# Designing a minibinder against TusB

Our target is the sulfurtransferase complex subunit TusB from a Thermoplasmata archaeon.

Target sequence: MNLLYQIKRSPYISRDLEHILIVAREGSHILLYQDAVLAAAVTEENRLWLERLTMAGVTPHVLDEDLRARGVTKLLDGIDVINYSGWVDLVAEFQPVSC

Starting binder sequence: MSEEEEREEEAYITEAFQDLFMELLDLFAEARRNPKKFNINAKKLYNELKDKAKELVAENEEFAERYLKAFAALERKFLKYDEKLKQ

Computed backbone of the complex, before any changes:
């Protein structure tokens, strides 16, 4: 069963995305919520992470409510923006893992 | 002063709701993976977590309205397991 990695920590204080890139299999999903939504912002470092996720066959999602709460307005292309209903849909298909 | 304190409270309530919401999602995932283990104790925990999440937002009309769609989505997707939880 494919996994859903639920990531809440900022990329500036944790290496959660680096760990996921090492262990994730093709067909895995990630959900960025809380401070982790900062990884969806347009920066050179974040663009590199997205490219590596794409090459690994990992689909990124980000919670809209947390983007808005943190003022993230410029998003990388290719990240699926979801609400709580979308989060339920992901857990209906994939096994959640909290990072 | 009041605005900064209100924003901090909103952030705290949002994160507390997300923690409870994730616990509910973990119960759903377990029910899907191991239906035979989803018993009366799991049903009790599911109802307790749902009630706690509703209580968390109930005294603030703005928060209750904001998260109403989340509760509707949760219950809709869990309907068949909710029926087993009631049995």
């Amino acid at each position: 069963m494919n996994l859903l990695y639920q990531i809440k920590r900022s990329p500036y204080i944790s290496r959660d995305l680096e760990h996921i890139l090492i262990v994730a299999r093709e067909g895995s999903h990630i959900l960025l919520y809380q401070d982790a939504v900062l990884a969806a912002a347009v920066t050179e470092e974040n663009r590199l992470w997205l490219e590596r996720l794409t090459m690994a066959g990992v689909t990124p999602h980000v919670l809209d409510e947390d983007l808005r709460a943190r003022g993230v307005t410029k998003l990388l292309d290719g990240i699926d923006v979801i609400n709580y209903s979308g989060w339920v849909d992901l857990v209906a298909e994939f096994q959640p893992v909290s990072c | 002063m009041s605005e900064e304190e209100e924003r901090e409270e909103e952030a705290y309530i949002t994160e507390a709701f997300q923690d409870l919401f994730m616990e509910l999602l973990d119960l759903f995932a377990e029910a899907r993976r191991n239906p035979k283990k989803f018993n009366i104790n799991a049903k009790k925990l599911y109802n307790e977590l749902k009630d706690k999440a509703k209580e968390l937002v109930a005294e603030n009309e703005e928060f209750a309205e904001r998260y109403l769609k989340a509760f509707a989505a949760l219950e809709r997707k869990f309907l068949k397991y909710d029926e087993k939880l009631k049995q």

Every structure and outcome here is a computed prediction, and none has been measured in the laboratory.

## Round 1: Y12E, Q18D, R32A

We begin in the binder's first helix: Y to E at position 12, Q to D at 18 and R to A at 32. Y12 has no stable contact, Q18 hydrogen-bonds to target Q34, D66 and Y84, and R32 to target Q95 and the backbone of V91 and A92.

The predicted outcome is a loss of binding, so the starting design remains our best so far, the incumbent. Of those bonds, only position 18's to target Y84 survives. Losing arginine's reach may contribute, although we cannot separate the substitutions.

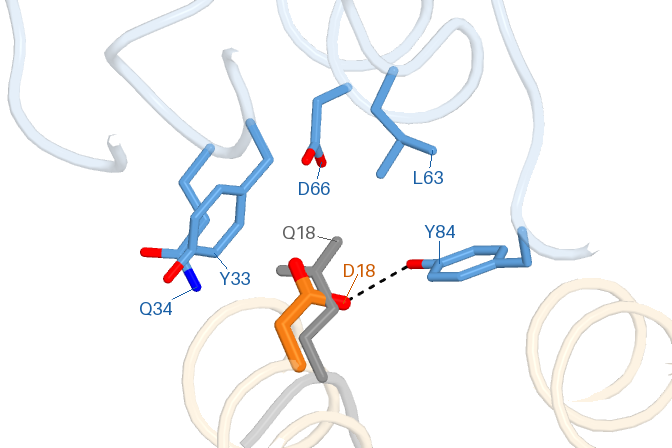
Q to D at position 18 near target Q34, D66 and Y84, with the old side chain gray, the new orange and the target's residues blue. Throughout, dashed lines are the polar contacts of just the one model drawn; the text counts only contacts that most of the models share.

## Round 2: F21V, R32L, L74F

Next come F to V at position 21, R to L at 32 and L to F at 74. F21 nestles against target Y84, W87 and V88, R32 bonds to the target backbone, and L74, in helix 3, grazes target V88.

We expect binding to fall sharply relative to the incumbent. F74 meets target V88 and L32 meets target A92, but V21 has no lasting contact. Valine is probably too short for this hydrophobic patch, and leucine's side chain cannot replace arginine's hydrogen bonds.

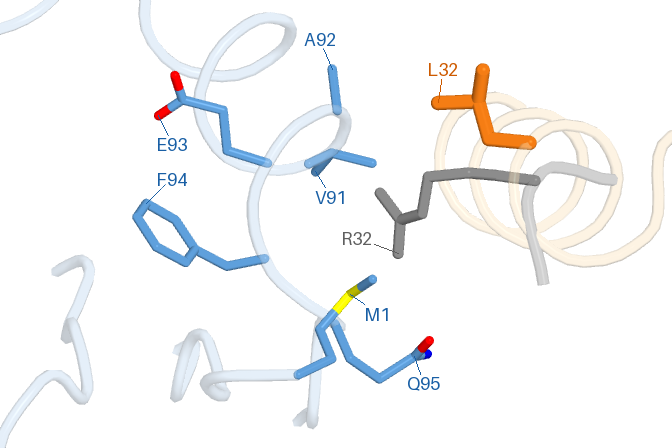
R to L at position 32, beside target V91, A92 and Q95.

## Round 3: E15N, Q18F, F21L

Now take E to N at position 15, Q to F at 18 and F to L at 21. E15 forms a salt bridge with target R70, Q18 has its three hydrogen-bond partners, and F21 covers the hydrophobic patch.

Estimated affinity is far below the incumbent's. No reliable bound arrangement emerges, so contacts cannot tell us why.

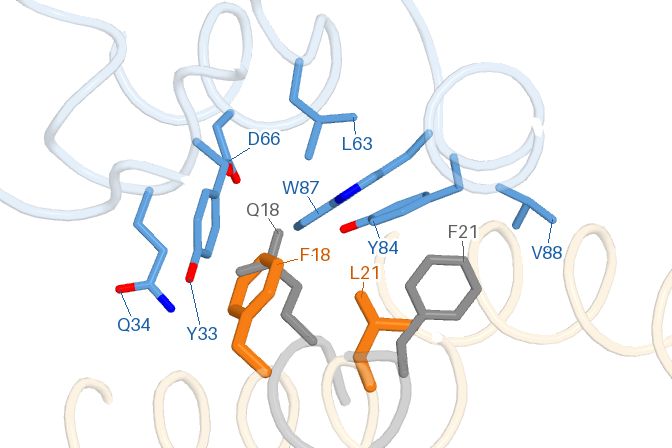
Q to F at position 18 and F to L at 21, near target Q34, Y84 and W87.

## Round 4: F17I, R32T, A70M

Here we have F to I at position 17, R to T at 32 and A to M at 70. F17 and helix 3's A70 both rest on target Y84, while R32 holds the target backbone.

The predicted advantage goes to the incumbent. M70 still meets target Y84, but I17 loses it, and T32 only brushes target A92. Those two shorter side chains may explain the loss, though methionine could contribute.

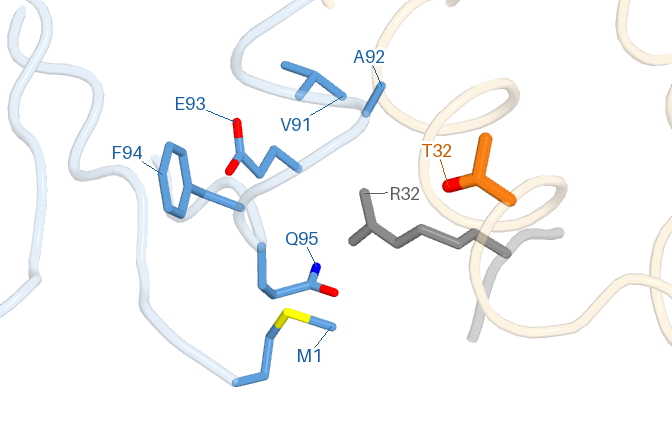
R to T at position 32, beside target V91, A92 and Q95.

## Round 5: R33K, R66D, A73V

Consider R to K at position 33, R to D at 66 and A to V at 73. Loop residue R33 hydrogen-bonds to target Q95. In helix 3, R66 skims target E65 and A73 sits against target S85.

The computed outcome is a gain in binding, and we keep all three. K33 loses the bond, binder D66 lightly touches target N83 and Y84, and V73 meets target V88. That nonpolar pairing may help, but its effect is not isolated.

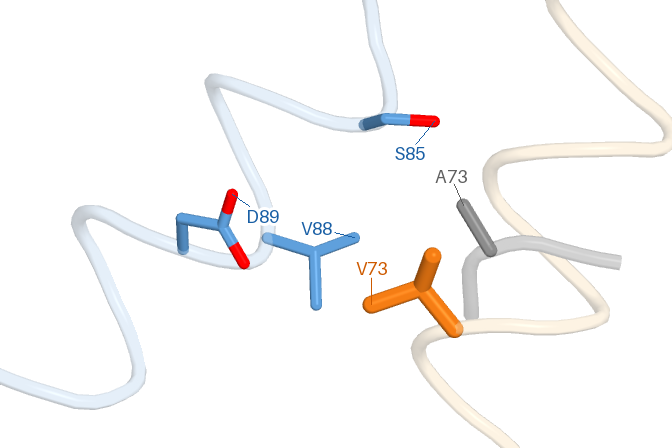
A to V at position 73, near target S85, V88 and D89.

## Round 6: Q18D, F28Y, Y67W

We try Q to D at position 18, F to Y at 28 and Y to W at 67. Q18 bonds to target Q34, D66 and Y84, and F28 lies on target V91 and A92. Y67, in helix 3, bonds to target E65 and contacts Y84.

Binding is expected to increase, making this our incumbent. D18 contacts target Y33 and Q34 and keeps the Y84 bond, despite the target's negative D66 nearby. Y28 retains its partners, and W67 rests on target Y84.

Elsewhere, binder R7, E10 and T14 engage target R70, A69 and D66, while binder F17 and V73 lose their packing. Perhaps the binder settles differently. Notice that D18 has now appeared in both a loss and a gain, so its company matters.

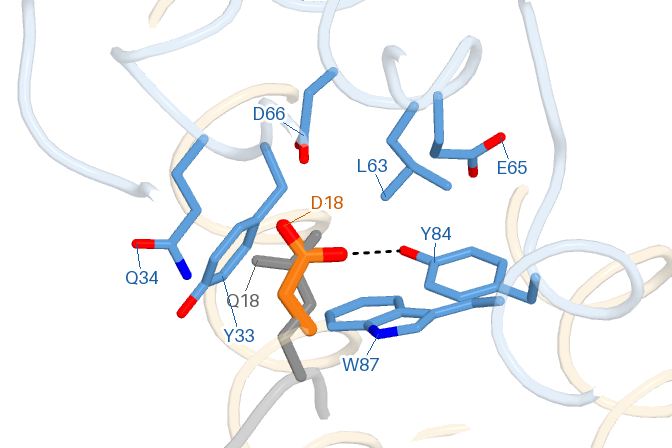
Q to D at position 18, among target Y33, Q34, D66 and Y84.

## Round 7: A29S, F63L, A70M

Next are A to S at position 29, F to L at 63 and A to M at 70. A29 sits against target P96, F63 has no regular target partner, and A70 meets target Y84 and S85.

Affinity is estimated to be much lower than the incumbent's. S29 only grazes target Q95 and P96, and M70 loses target S85. Both sites may prefer a small, nonpolar side chain.

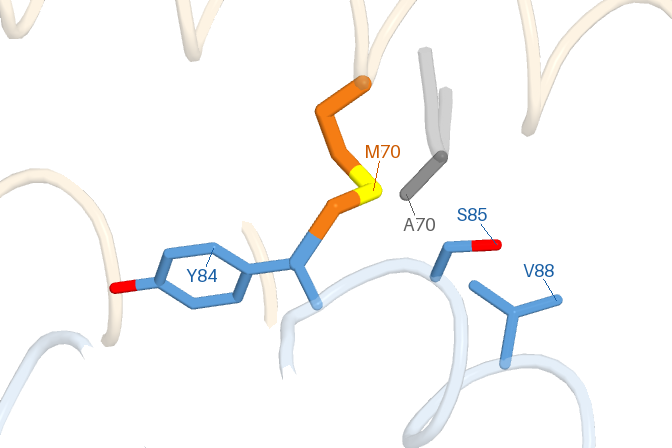
A to M at position 70, near target Y84, S85 and V88.

## Round 8: M22L, K33P, N60Y

This round brings M to L at position 22 and, in the loops, K to P at 33 and N to Y at 60. M22 contacts target Q6, Y33 and W87, K33 brushes target Q95, and N60 has no stable contact.

Here the predicted advantage goes to the variant, and all three carry forward. L22 keeps target Y33 and W87, while neither P33 nor Y60 engages the target. Leucine may suit those rings, or proline may stiffen the loop, but the contacts leave the gain unexplained.

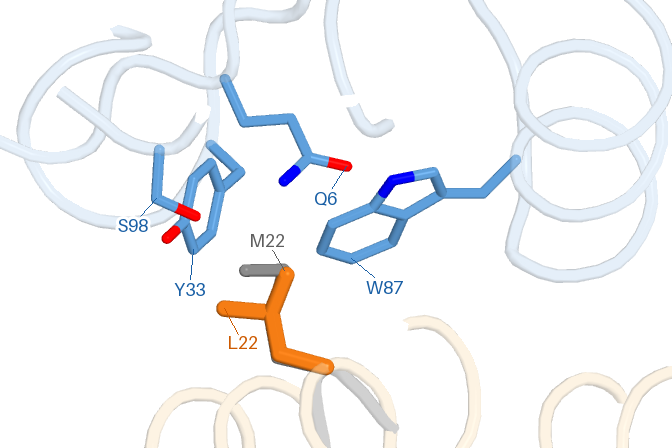
M to L at position 22, beside target Q6, Y33 and W87.

## Round 9: D18E, L22M, L25I

Along helix 1, take D to E at position 18, L to M at 22 and L to I at 25. D18 contacts target Y33, Q34 and Y84, L22 meets target Y33 and W87, and L25 spans target W87, V88 and V91.

The modelled outcome is a large loss of binding. E18 bonds to target Q34 and Y84 but leaves Y33, M22 regains target Q6, and I25 loses target V88. The longer acid or isoleucine's different branching may spoil the fit.

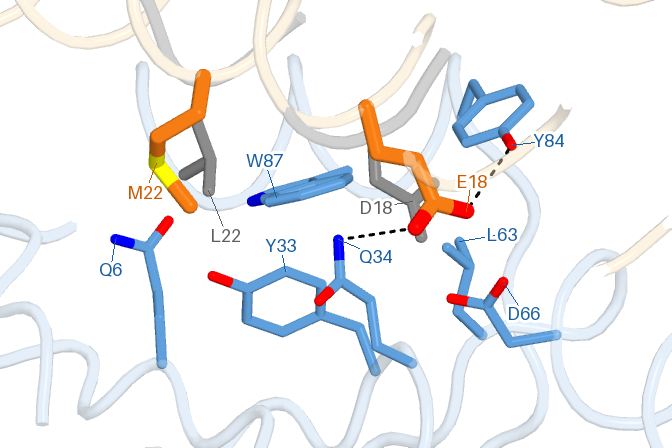
D to E at position 18 and L to M at 22, near target Y33, Q34, Y84 and W87.

## Round 10: E15D, D19E, L74F

Now we make E to D at position 15, D to E at 19 and L to F at 74. E15 leans on target Q34, D19 hydrogen-bonds to it, and L74 rests on target V88.

We expect binding to drop steeply. D15 and E19 form salt bridges with target R70 and K8, yet D15 also approaches the target's negative D66, and F74 hardly contacts target V88. Repulsion and poorer packing may outweigh the new bridges.

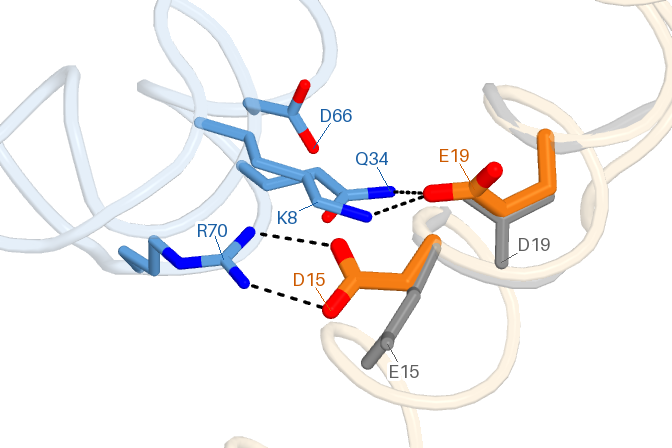
E to D at position 15 and D to E at 19, among target K8, Q34, D66 and R70.

## Round 11: A11P, L22K, D66I

Consider A to P at position 11, L to K at 22 and D to I at 66. A11 skims target A69 and R70, L22 lies against target Y33 and W87, and binder D66 sits near the target's similarly charged E65.

Estimated affinity falls far short of the incumbent's. P11 has no lasting contact, K22 keeps both rings and bonds to target S98, and I66 meets target E65. Proline probably disturbs helix 1, and partly burying lysine's charge may be costly.

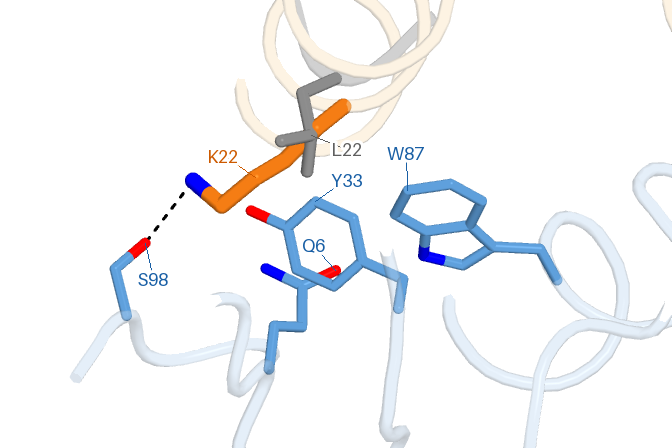
L to K at position 22, beside target Y33, W87 and S98.

## Round 12: D19Y, W67L, A70Y

We turn to D to Y at position 19, W to L at 67 and A to Y at 70. D19 bonds to target Q34, while W67 and A70 both press against target Y84.

The prediction heavily favors the incumbent. The variant cannot be placed reliably on the target, so crowding by tyrosine at position 70 is only a guess.

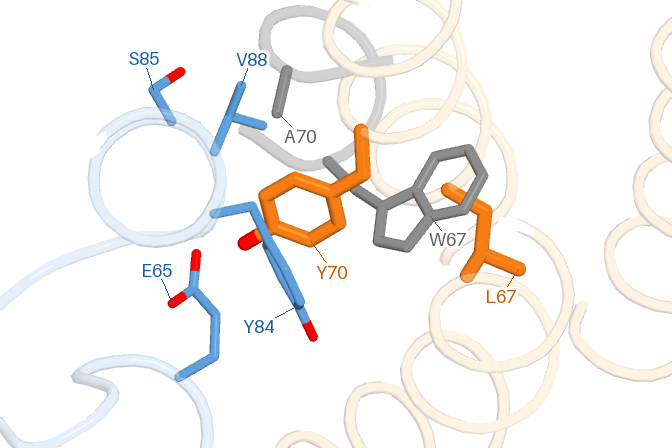
A to Y at position 70 and W to L at 67, overlaid on the incumbent's pose near target E65, Y84 and S85.

## Round 13: A11F, E15R, D19I

Next come A to F at position 11, E to R at 15 and D to I at 19. A11 grazes target A69 and R70, and both acids contact target Q34.

The predicted outcome is weaker binding. F11 rests on target R70. R15 bonds to target Q34 and pairs with D35, but lies near the positive R70, and I19 gives up its position's hydrogen bond. The repulsion or the missing bond could be responsible.

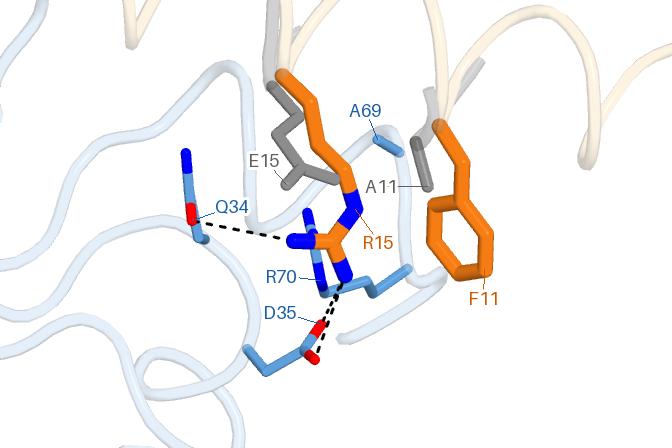
E to R at position 15 and A to F at 11, near target Q34, D35 and R70.

## Round 14: D19G, Y28F, R32V

Here are D to G at position 19, Y to F at 28 and R to V at 32. D19 bonds to target Q34, Y28 covers target V91 and A92, and R32 bonds to their backbone.

Binding is expected to decrease greatly. F28 keeps both partners, but G19 and V32 make only glancing contact. Lost hydrogen bonds are a likely cause, and glycine may also loosen the helix.

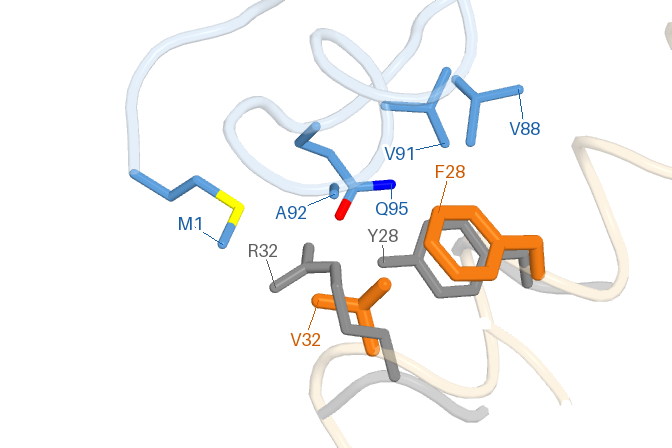
Y to F at position 28 and R to V at 32, beside target V91 and A92.

## Round 15: E10K, A11K, F21L

Take E to K at position 10, A to K at 11 and F to L at 21. E10 contacts target A69, A11 brushes target A69 and R70, and F21 spans target Y84, W87 and V88.

Estimated affinity is close to that of the incumbent, which stays. Both lysines meet target A69, and L21 keeps target Y84 and W87 but loses V88. A salt bridge from binder E15 to target R70 may offset that loss and K11's proximity to the same arginine.

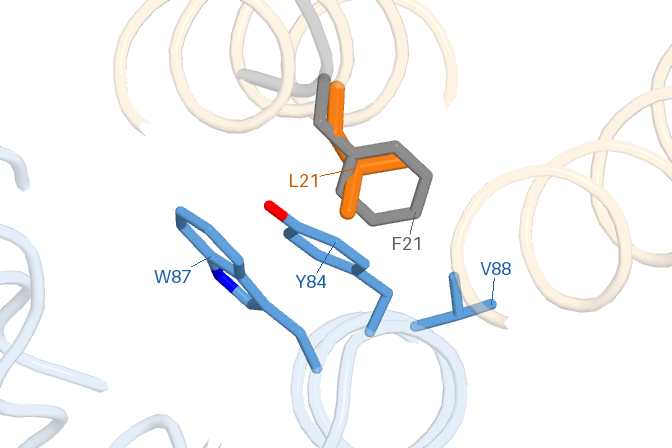
F to L at position 21, against target Y84, W87 and V88.

## Round 16: F17L, F21L, A70M

Now we combine F to L at position 17, F to L at 21 and A to M at 70. F17 skims target Y84, F21 covers the hydrophobic patch, and A70 meets target Y84 and S85.

The incumbent has a large predicted advantage. L17 stays marginal and L21 again loses target V88. M70 reaches that valine, while binder L74 loses it. Since L21 was tolerated in the previous round, suspicion falls on L17 or the bulkier M70.

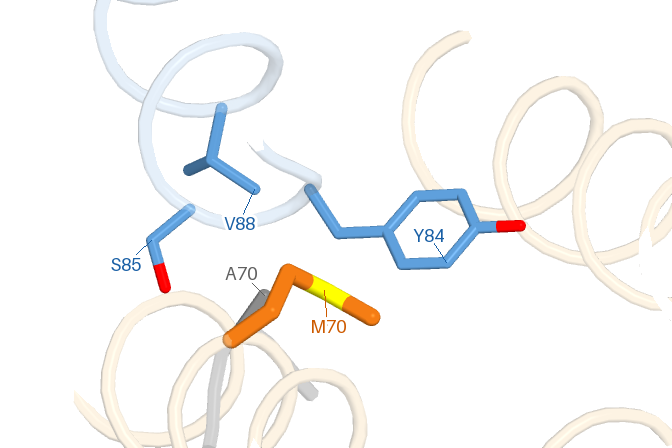
A to M at position 70, beside target Y84, S85 and V88.

## Round 17: R7T, D18E, K69R

We try R to T at position 7, D to E at 18 and K to R at 69. R7 brushes target R68 through G71, D18 contacts target Y33, Q34 and Y84, and K69 grazes target S85.

The computed outcome is a large loss of binding. T7 and R69 remain peripheral, while E18 again bonds to target Q34 and Y84 and leaves Y33. As in round 9, binder A70 loses target S85, suggesting that the longer acid shifts the fit.

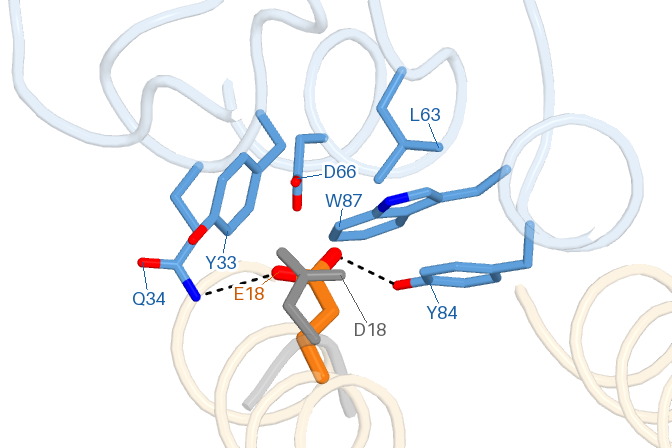
D to E at position 18, among target Y33, Q34, D66 and Y84.

## What TusB wants from a binder

Our best design comes from round 8 and carries the substitutions of rounds 5, 6 and 8. It is predicted to bind far better than the start, with a confidently modelled interface.

Final binder sequence: MSEEEEREEEAYITEAFDDLFLELLDLYAEARPNPKKFNINAKKLYNELKDKAKELVAEYEEFAEDWLKAFAVLERKFLKYDEKLKQ

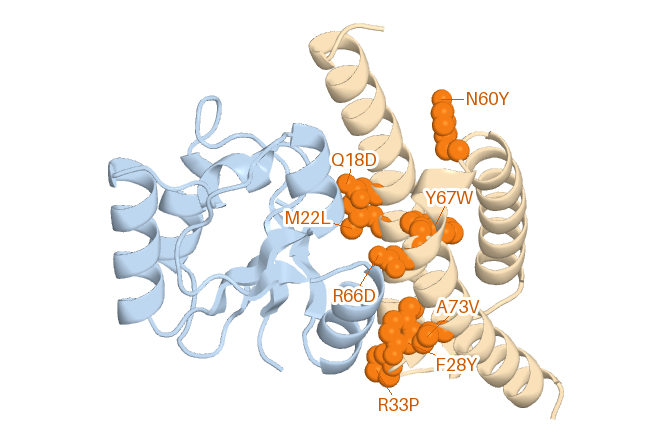
The final complex, with the target pale blue, the binder pale orange and side chains that differ from the start as orange spheres.

The predictions favor a hydrophobic face on helix 1, where F21, L22, L25 and Y28 cover target Y33, Y84, W87, V88, V91 and A92, and a small A29 meets target P96. Position 21 seems to need some bulk, with leucine tolerated in one setting. Helix 3 adds an aromatic W67 and a small A70 against target Y84, and L74 against target V88.

Around that face, the predictions favor polar side chains of particular lengths. T14 bonds to target D66, D18 to target Y84 and D19 to target Q34, which E15 also contacts. R32 reaches the backbone of target V91 and A92.

They argue against replacing R32, E15 or D19, enlarging A70, lengthening D18 to glutamate or putting phenylalanine at 74. Every such variant is predicted to bind worse, though always alongside other substitutions. Proline within helix 1 and a charge at 22 also look risky, on one round each. Overall, the predictions favor preserving this close fit over adding salt bridges.